# Fitting a minibinder to a mixed nonpolar and charged surface

How can one small protein cover exposed nonpolar side chains while also accommodating the charges beside them? The site considered here combines methionine, valine and phenylalanine with glycine-rich loops, several arginines and a glutamate. It belongs to a bacterial NADH:ubiquinone oxidoreductase intermediate-associated protein 30 domain-containing protein, and the binder is a 71-residue miniprotein.

Target sequence: MTIRRRIPLTGTWTVVNDGVMGGRSTSTVQEDPTGTIVFAGDVSLENNGGFASVRLPIAESDLSAFGGLRLRLRGDGNRYQIRLRTDDRFDGIAYSARFQTTGDWETVEIPYAAFEPTFRGVRPRGAPPLDPSRIRQLGFLIADEQAGPFRLEVADLSAYVVNTAPH

Starting binder: MEGYRFYKFYRVKNIKEFKKFLKEKNLKIKKEETLISEGIPVNIYELESGEYLLAAFAEDDYIYLPLLKKE

Predicted complex (target, then binder):
């Protein structure tokens, strides 16, 4: 039995793309009538750019009773990252996990332990593991030299834990 | 930057590579300033030439290093 708590994807998404450094990638987040968010755009490698990302502030919630994040999503065959931050900084440590997409609706489960800290391109020395009681930001990123149109639909995000109660 | 345009575009993997970039390019920094621009942390270096170098610490964990010159 899987116990879950939905994490709302509604709110003000901030687009963070490579334009500020001269890149030409574009992206948006739109919500469809069913509540599915659509992260879509075009990644350009021009001017040595090559990424698109979006961020959402997360309402305070202690998710430490759960074991990971569960997404119901449909991608386009590209690889994406989900990123978490445990503060309100734009330049703080991000806890990142990559996931491959197939083009079909699928469920992706990512244990908290699979999120790796990163800071300015490196794993910071002495960084604590992800603290699920302090998640304050959520984001999606496409990079890895994946130029062209992209589309990621996310219908649901939840914290999950597998309950293995004895029989 | 008002009155400036991007004209060269570099990218490095991390801080170590950035320090190497500065040394190899023999860039003489006159003044340094830090801000957040469009959600990206940016260091701005005014060079003795009157050009500017940015160091943008992007979401994909590259450090982007565009040069700007006066239009």
């Amino acid at each position: 039995m899987t116990i879950r708590r939905r994490i709302p994807l509604t709110g003000t998404w901030t687009v963070v793309n490579d334009g500020v450094m001269g890149g030409r990638s574009t992206s948006t987040v739109q919500e469809d009538p069913t509540g599915t968010i659509v992260f879509a755009g075009d990644v350009s490698l021009e001017n040595n750019g090559g990424f698109a990302s979006v961020r959402l502030p997360i309402a305070e919630s202690d998710l430490s009773a759960f074991g990971g994040l569960r997404l119901r999503l449909r991608g386009d065959g590209n690889r994406y990252q989900i990123r978490l931050r445990t503060d309100d900084r734009f330049d703080g440590i991000a806890y990142s996990a990559r996931f491959q997409t197939t083009g079909d609706w699928e469920t992706v489960e990512i244990p908290y332990a699979a999120f790796e800290p990163t800071f300015r391109g490196v794993r910071p020395r002495g960084a604590p593991p992800l603290d699920p009681s302090r998640i304050r930001q959520l984001g999606f990123l496409i990079a890895d030299e994946q130029a062209g149109p992209f589309r990621l639909e996310v219908a649901d995000l939840s914290a999950y834990v597998v309950n293995t109660a004895p029989h | 930057m008002e009155g400036y345009r991007f004209y060269k575009f570099y990218r490095v993997k991390n801080i170590k590579e950035f320090k190497k970039f500065l040394k190899e390019k023999n860039l003489k920094i006159k003044k340094e300033e830090t801000l957040i621009s469009e959600g990206i942390p940016v260091n701005i270096y005014e060079l003795e030439s009157g050009e500017y170098l940015l160091a943008a610490f992007a979401e994909d964990d590259y450090i982007y290093l565009p040069l700007l010159k006066k239009e």

Every structure described, and every gain, loss or neutral effect, is a computational estimate rather than a measurement. Each candidate is made from the working design, meaning the best so far, and is compared with it. Mutations are always in the binder.

## Around the target's V20 and M21

Candidate 1 changes P to V at position 66, in strand 5, where the proline rests against target M21. Is the predicted result a gain, a loss or a wash?

Prediction: A loss. The binder cannot be placed on the target with confidence, so the valine's contacts are unknown. The proline ring may supply a fit or a backbone shape that valine lacks.

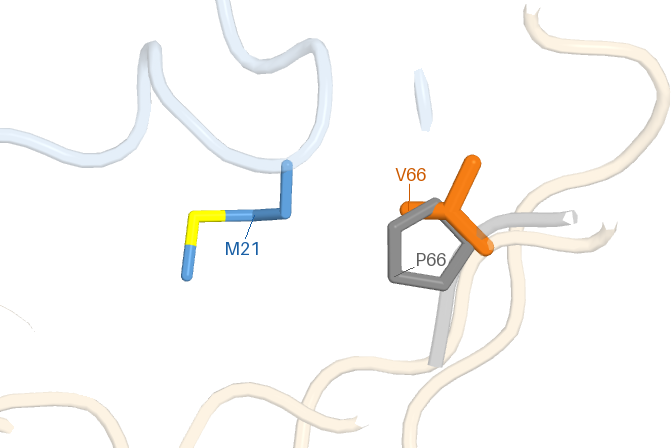
P to V at position 66 is shown by target M21, with the old side chain gray, the new one orange and the target blue. In every panel, a dashed line is a polar contact in that particular model; only those that persist from model to model count as bonds in the text.

Candidate 2 changes I to L at position 36 and S to Y at position 37. The original strand 2 residues graze target F90 and V20, respectively. Does the pair affect modelled binding?

Prediction: It seems to, and binding weakens. No reliable arrangement of the complex emerges, so contacts cannot explain the loss, and neither mutation can be blamed alone.

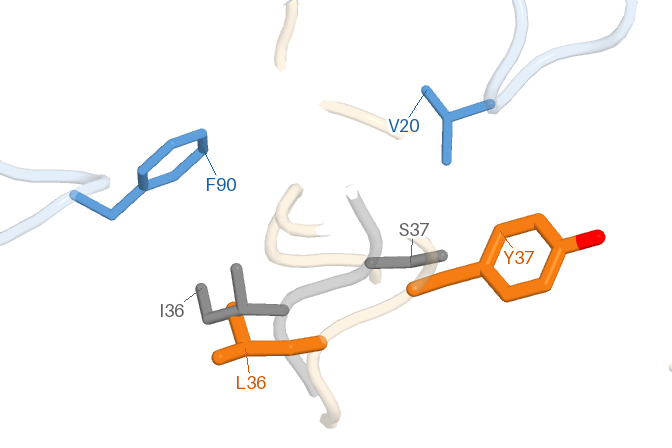
I to L at position 36 and S to Y at position 37 are shown with target V20 and F90.

Candidate 3 changes L to A at position 68, a strand 5 residue with no lasting target contact. Does predicted binding rise?

Prediction: Yes, it rises, and A68 enters the working design. The alanine makes no steady contact either, but binder M1 now lies against target V20 and forms a backbone-to-backbone hydrogen bond with it. The benefit is probably indirect.

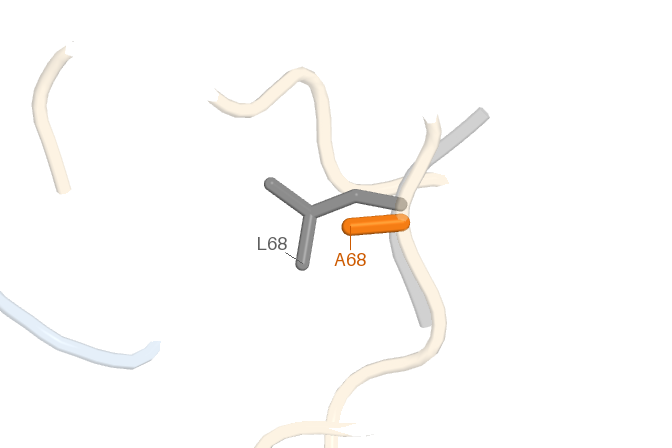
L to A at position 68 is shown, with no target residue near enough to draw.

## Between the V20 loop and the arginines

Candidate 4 changes S to P at position 37 and D to G at position 61. Binder S37 brushes target V20. Binder D61, in strand 5, forms a salt bridge with target R83, hydrogen-bonds to T118 and sits against T118 and G121. What happens to computed affinity?

Prediction: Affinity decreases. P37 settles against target V20, but G61 keeps only a faint touch on G121, and contacts shift elsewhere. Losing the aspartate's polar partners is a plausible cause, although the proline may contribute.

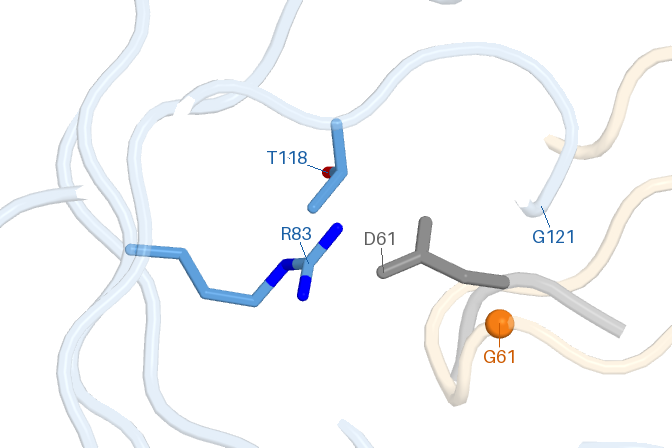
D to G at position 61 is shown with target R83, T118 and G121.

Candidate 5 changes F to Y at position 6 and S to A at position 37. Binder F6, in strand 1, lies on target M21 and G22, while S37 skims V20. Is this variant expected to bind less or more avidly than the working design?

Prediction: More avidly, and both mutations are kept. Y6 retains the ring's contacts, adds target V20 and hydrogen-bonds to its backbone. A37 still only skims V20, and binder M1 stops packing there. The new hydrogen bond could explain the gain, but neither mutation is tested alone.

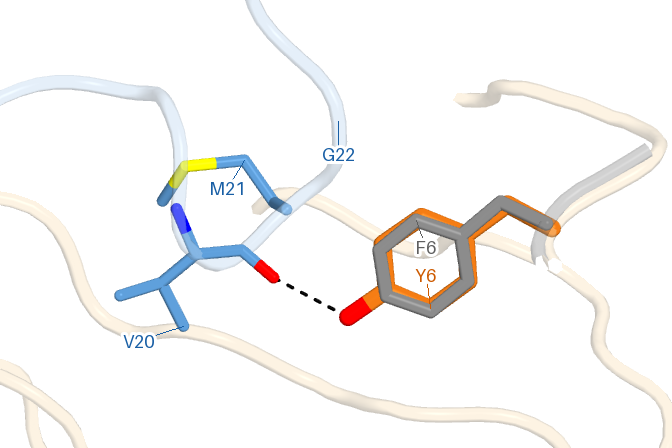
F to Y at position 6 is shown with target V20, M21 and G22.

Candidate 6 changes F to V at position 57, in strand 4, where the ring lies against target R120. Should we expect a gain, a loss or a wash?

Prediction: A large loss. Valine still meets R120, but binder M1 loses its hydrogen bond to target V20, and binder I36 leaves target F90. A flat aromatic face probably suits arginine's planar charged group better than a small branched side chain does.

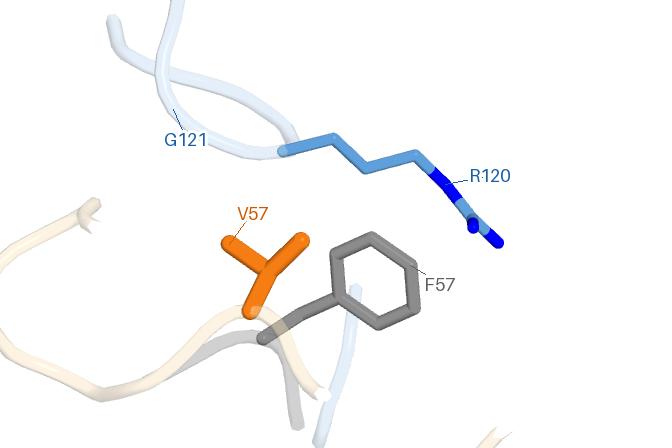
F to V at position 57 is shown with target R120 and G121.

Candidate 7 changes V to L at position 42, in strand 3, where valine just reaches target V20. Does this affect predicted binding?

Prediction: It doesn't appear to, so V42 stays. Leucine makes the same marginal contact, suggesting that its extra carbon buries little more of the target.

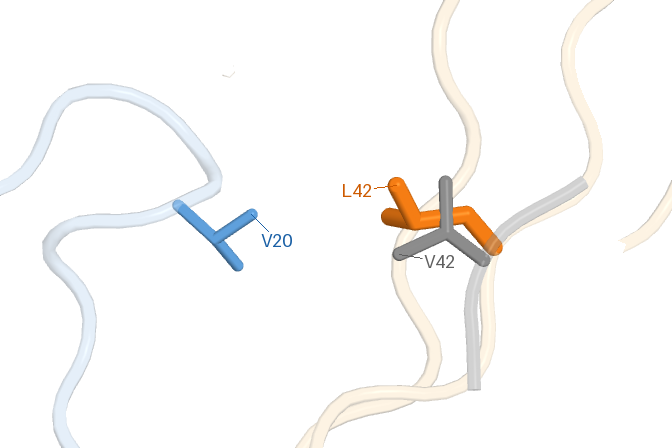
V to L at position 42 is shown with target V20.

## The charged contacts and their surroundings

Candidate 8 changes E to Y at position 59. This loop glutamate touches target S53, forms salt bridges with R55, R83 and R85, and has a backbone hydrogen bond with R83. Does computed binding rise?

Prediction: No, it falls. Tyrosine keeps the backbone bond, hydrogen-bonds to target R55 and leans on R55, R83 and L141. The salt bridges vanish, however, and binder D61 loses its polar links to target R83 and T118. Neutral packing seems a poor substitute for a negative charge among arginines.

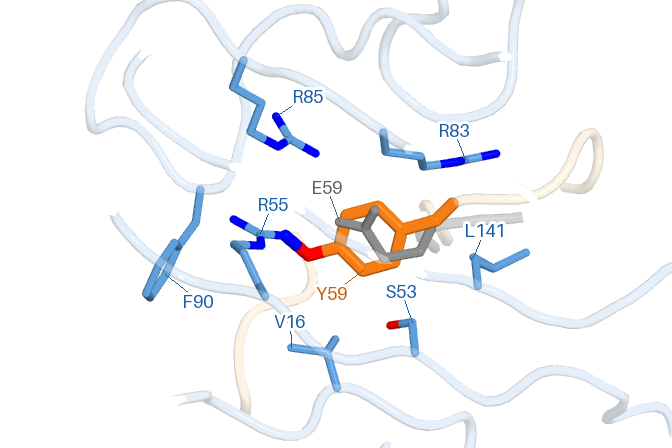
E to Y at position 59 is shown with target residues including S53, R55, R83, R85 and L141.

Candidate 9 changes R to A at position 11, in strand 1, where arginine forms a salt bridge with target E145. What is the effect on predicted affinity?

Prediction: Affinity decreases sharply. Alanine only grazes target N48, which binder F9 now also packs against. The lost charge pair is the likely cause.

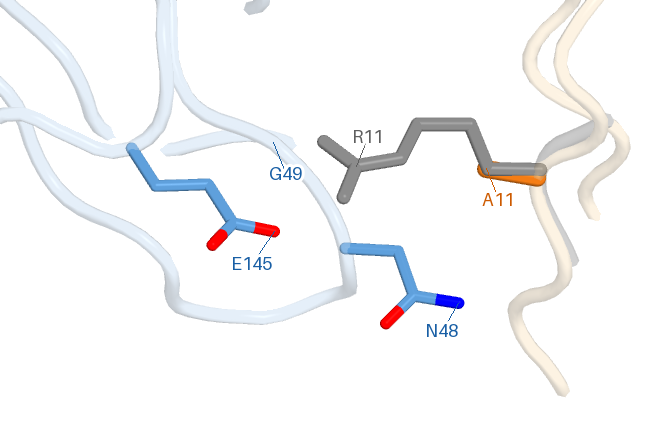
R to A at position 11 is shown with target N48, G49 and E145.

Candidate 10 changes P to L at position 41, in strand 3, where proline sits against target D91. Does the modelled variant bind less or more avidly?

Prediction: About equally, so P41 stays. Leucine contacts target R120 instead. Binder G39 gains a backbone hydrogen bond with target R55, while binder M1 trades its hydrogen bond to V20 for packing. These exchanges may roughly cancel.

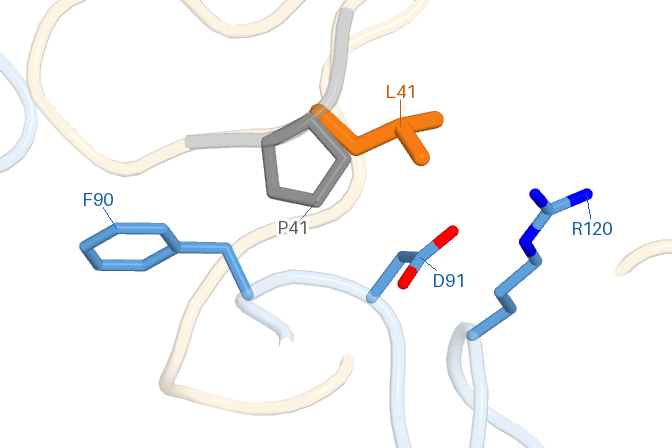
P to L at position 41 is shown with target F90, D91 and R120.

Candidate 11 changes N to D at position 14, a loop residue resting on target G121 and V122. Is that a computed gain, loss or wash?

Prediction: A loss. Aspartate hardly reaches either residue. Burying a charge against uncharged partners is costly, which may explain why the neutral amide fares better.

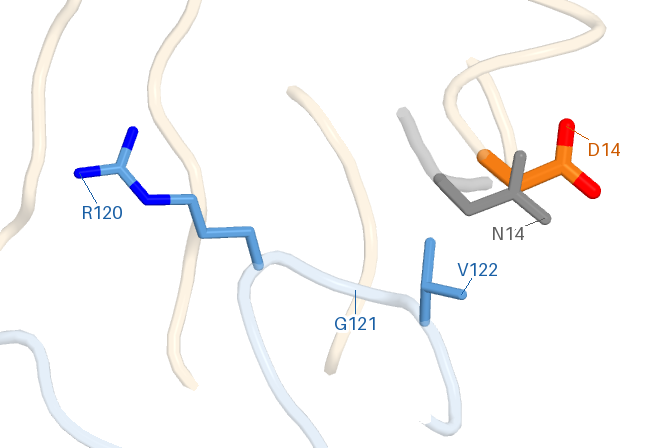
N to D at position 14 is shown with target R120, G121 and V122.

Candidate 12 changes F to I at position 57, replacing the ring that lies against target R120. Does predicted binding change?

Prediction: It seems to, weakening greatly. Isoleucine keeps contact with R120, but binder I36 again loses target F90, and binder D60 loses target L141. Taken with the valine result, this suggests that nonpolar character is insufficient and the ring's size or flatness matters.

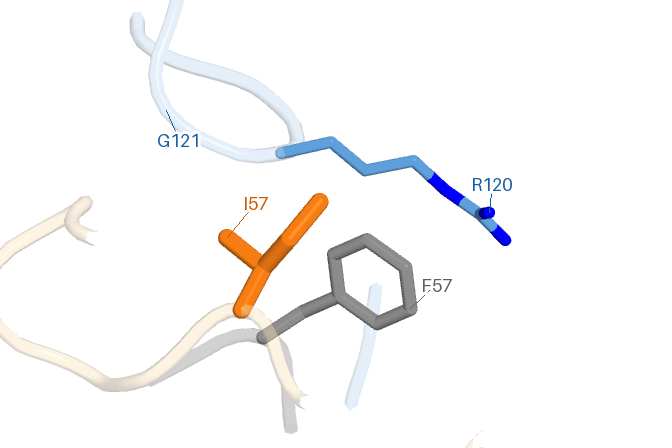
F to I at position 57 is shown with target R120 and G121.

## The nonpolar surfaces of target M21, F51 and F90

Candidate 13 changes P to D at position 66, where proline contacts target M21. Does expected binding rise?

Prediction: No, it falls steeply. Aspartate finds no steady partner, and binder Y6 loses both its hydrogen bond and its packing with target V20. Since valine also loses here, proline's shape probably matters, and a charge beside methionine may add a further penalty.

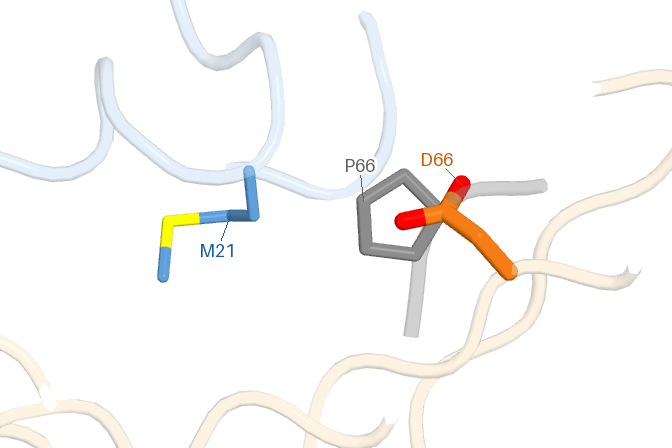
P to D at position 66 is shown with target M21.

Candidate 14 changes Y to S at position 64, in strand 5, where tyrosine spans target M21, N48, G49 and F51. How does computed affinity respond?

Prediction: Affinity decreases greatly. Serine reaches only M21, and binder I40 loses its own contact with that methionine. The large ring appears to bridge neighboring target loops in a way that a small polar side chain cannot.

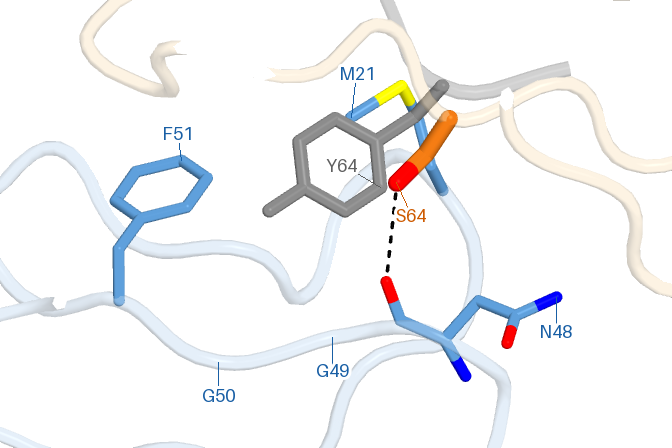
Y to S at position 64 is shown with target M21, N48, G49, G50 and F51.

Candidate 15 changes I to T at position 36, where the working design's isoleucine lies against target F90. Is the variant predicted to bind less or more avidly?

Prediction: Far less avidly. Threonine still meets F90, so the contacts alone do not explain the drop. A smaller, more polar side chain may be a poorer partner for the phenyl ring.

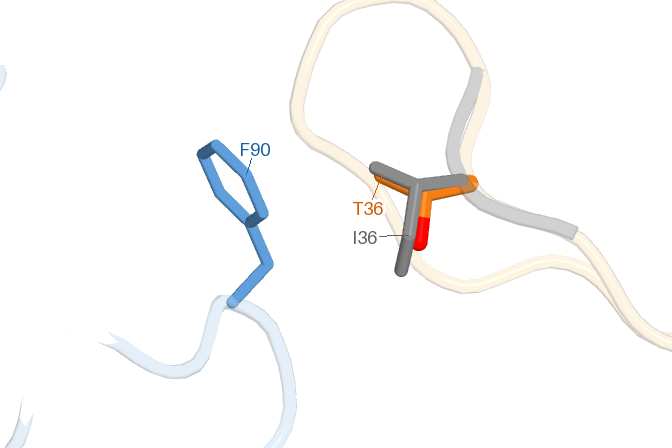
I to T at position 36 is shown with target F90.

Candidate 16 changes A to G at position 58, in strand 4, where alanine rests on target F51. Is the modelled result a gain, a loss or a wash?

Prediction: A gain, and G58 is kept. Glycine only brushes target M21 and F51, but binder I40 now reaches F51 and binder A37 closes onto target V20. Removing the methyl may let the surfaces settle together. That apparently outweighs the loss of binder M1's hydrogen bond to V20, binder E59's salt bridge to R83 and binder D60's contact with L141.

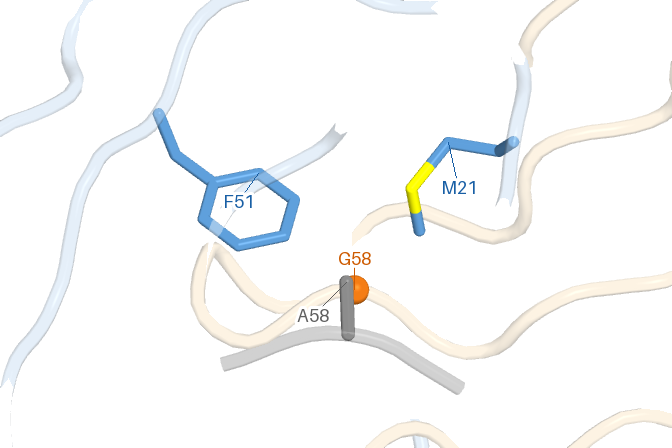
A to G at position 58 is shown with target M21 and F51.

## The whole interface

The best design overall is candidate 16: MEGYRYYKFYRVKNIKEFKKFLKEKNLKIKKEETLIAEGIPVNIYELESGEYLLAAFGEDDYIYLPLAKKE

It carries F to Y at position 6, S to A at position 37, A to G at position 58 and L to A at position 68. Its predicted binding is far better than that of the starting design, and its interface is modelled with confidence.

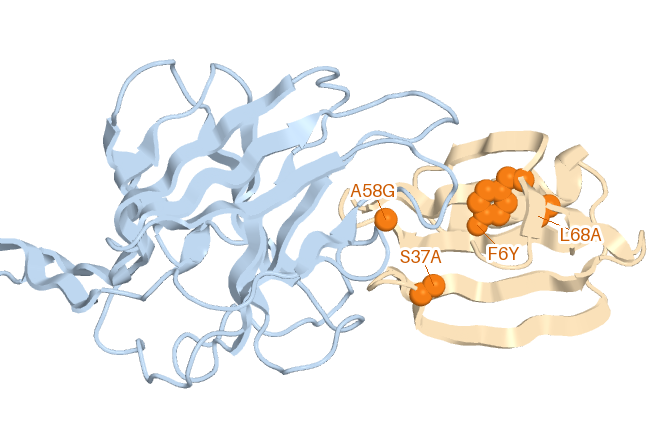
The final complex shows the target in pale blue and the binder in pale orange, with side chains that differ from the start as orange spheres.

The predictions favor a binder that surrounds target V20, M21 and F51 with rings and nonpolar side chains, notably tyrosine at position 64 and proline at 66. Binder Y6 adds a hydrogen bond to the target backbone, though its benefit is seen only together with A37. Phenylalanine at 57 suits target R120, and isoleucine at 36 suits target F90.

They also favor complementary charges: glutamate at 59 among the target's arginines, arginine at 11 opposite target E145 and, less certainly, aspartate at 61 beside target R83. Small residues at 58 and 68 appear to help indirectly, while leucine at 41 or 42 makes little difference. The changes they disfavor are removing those charges, replacing the rings at 57, 64 or 66 with non-ring side chains, making position 36 polar, and placing an acid at 14 or 66.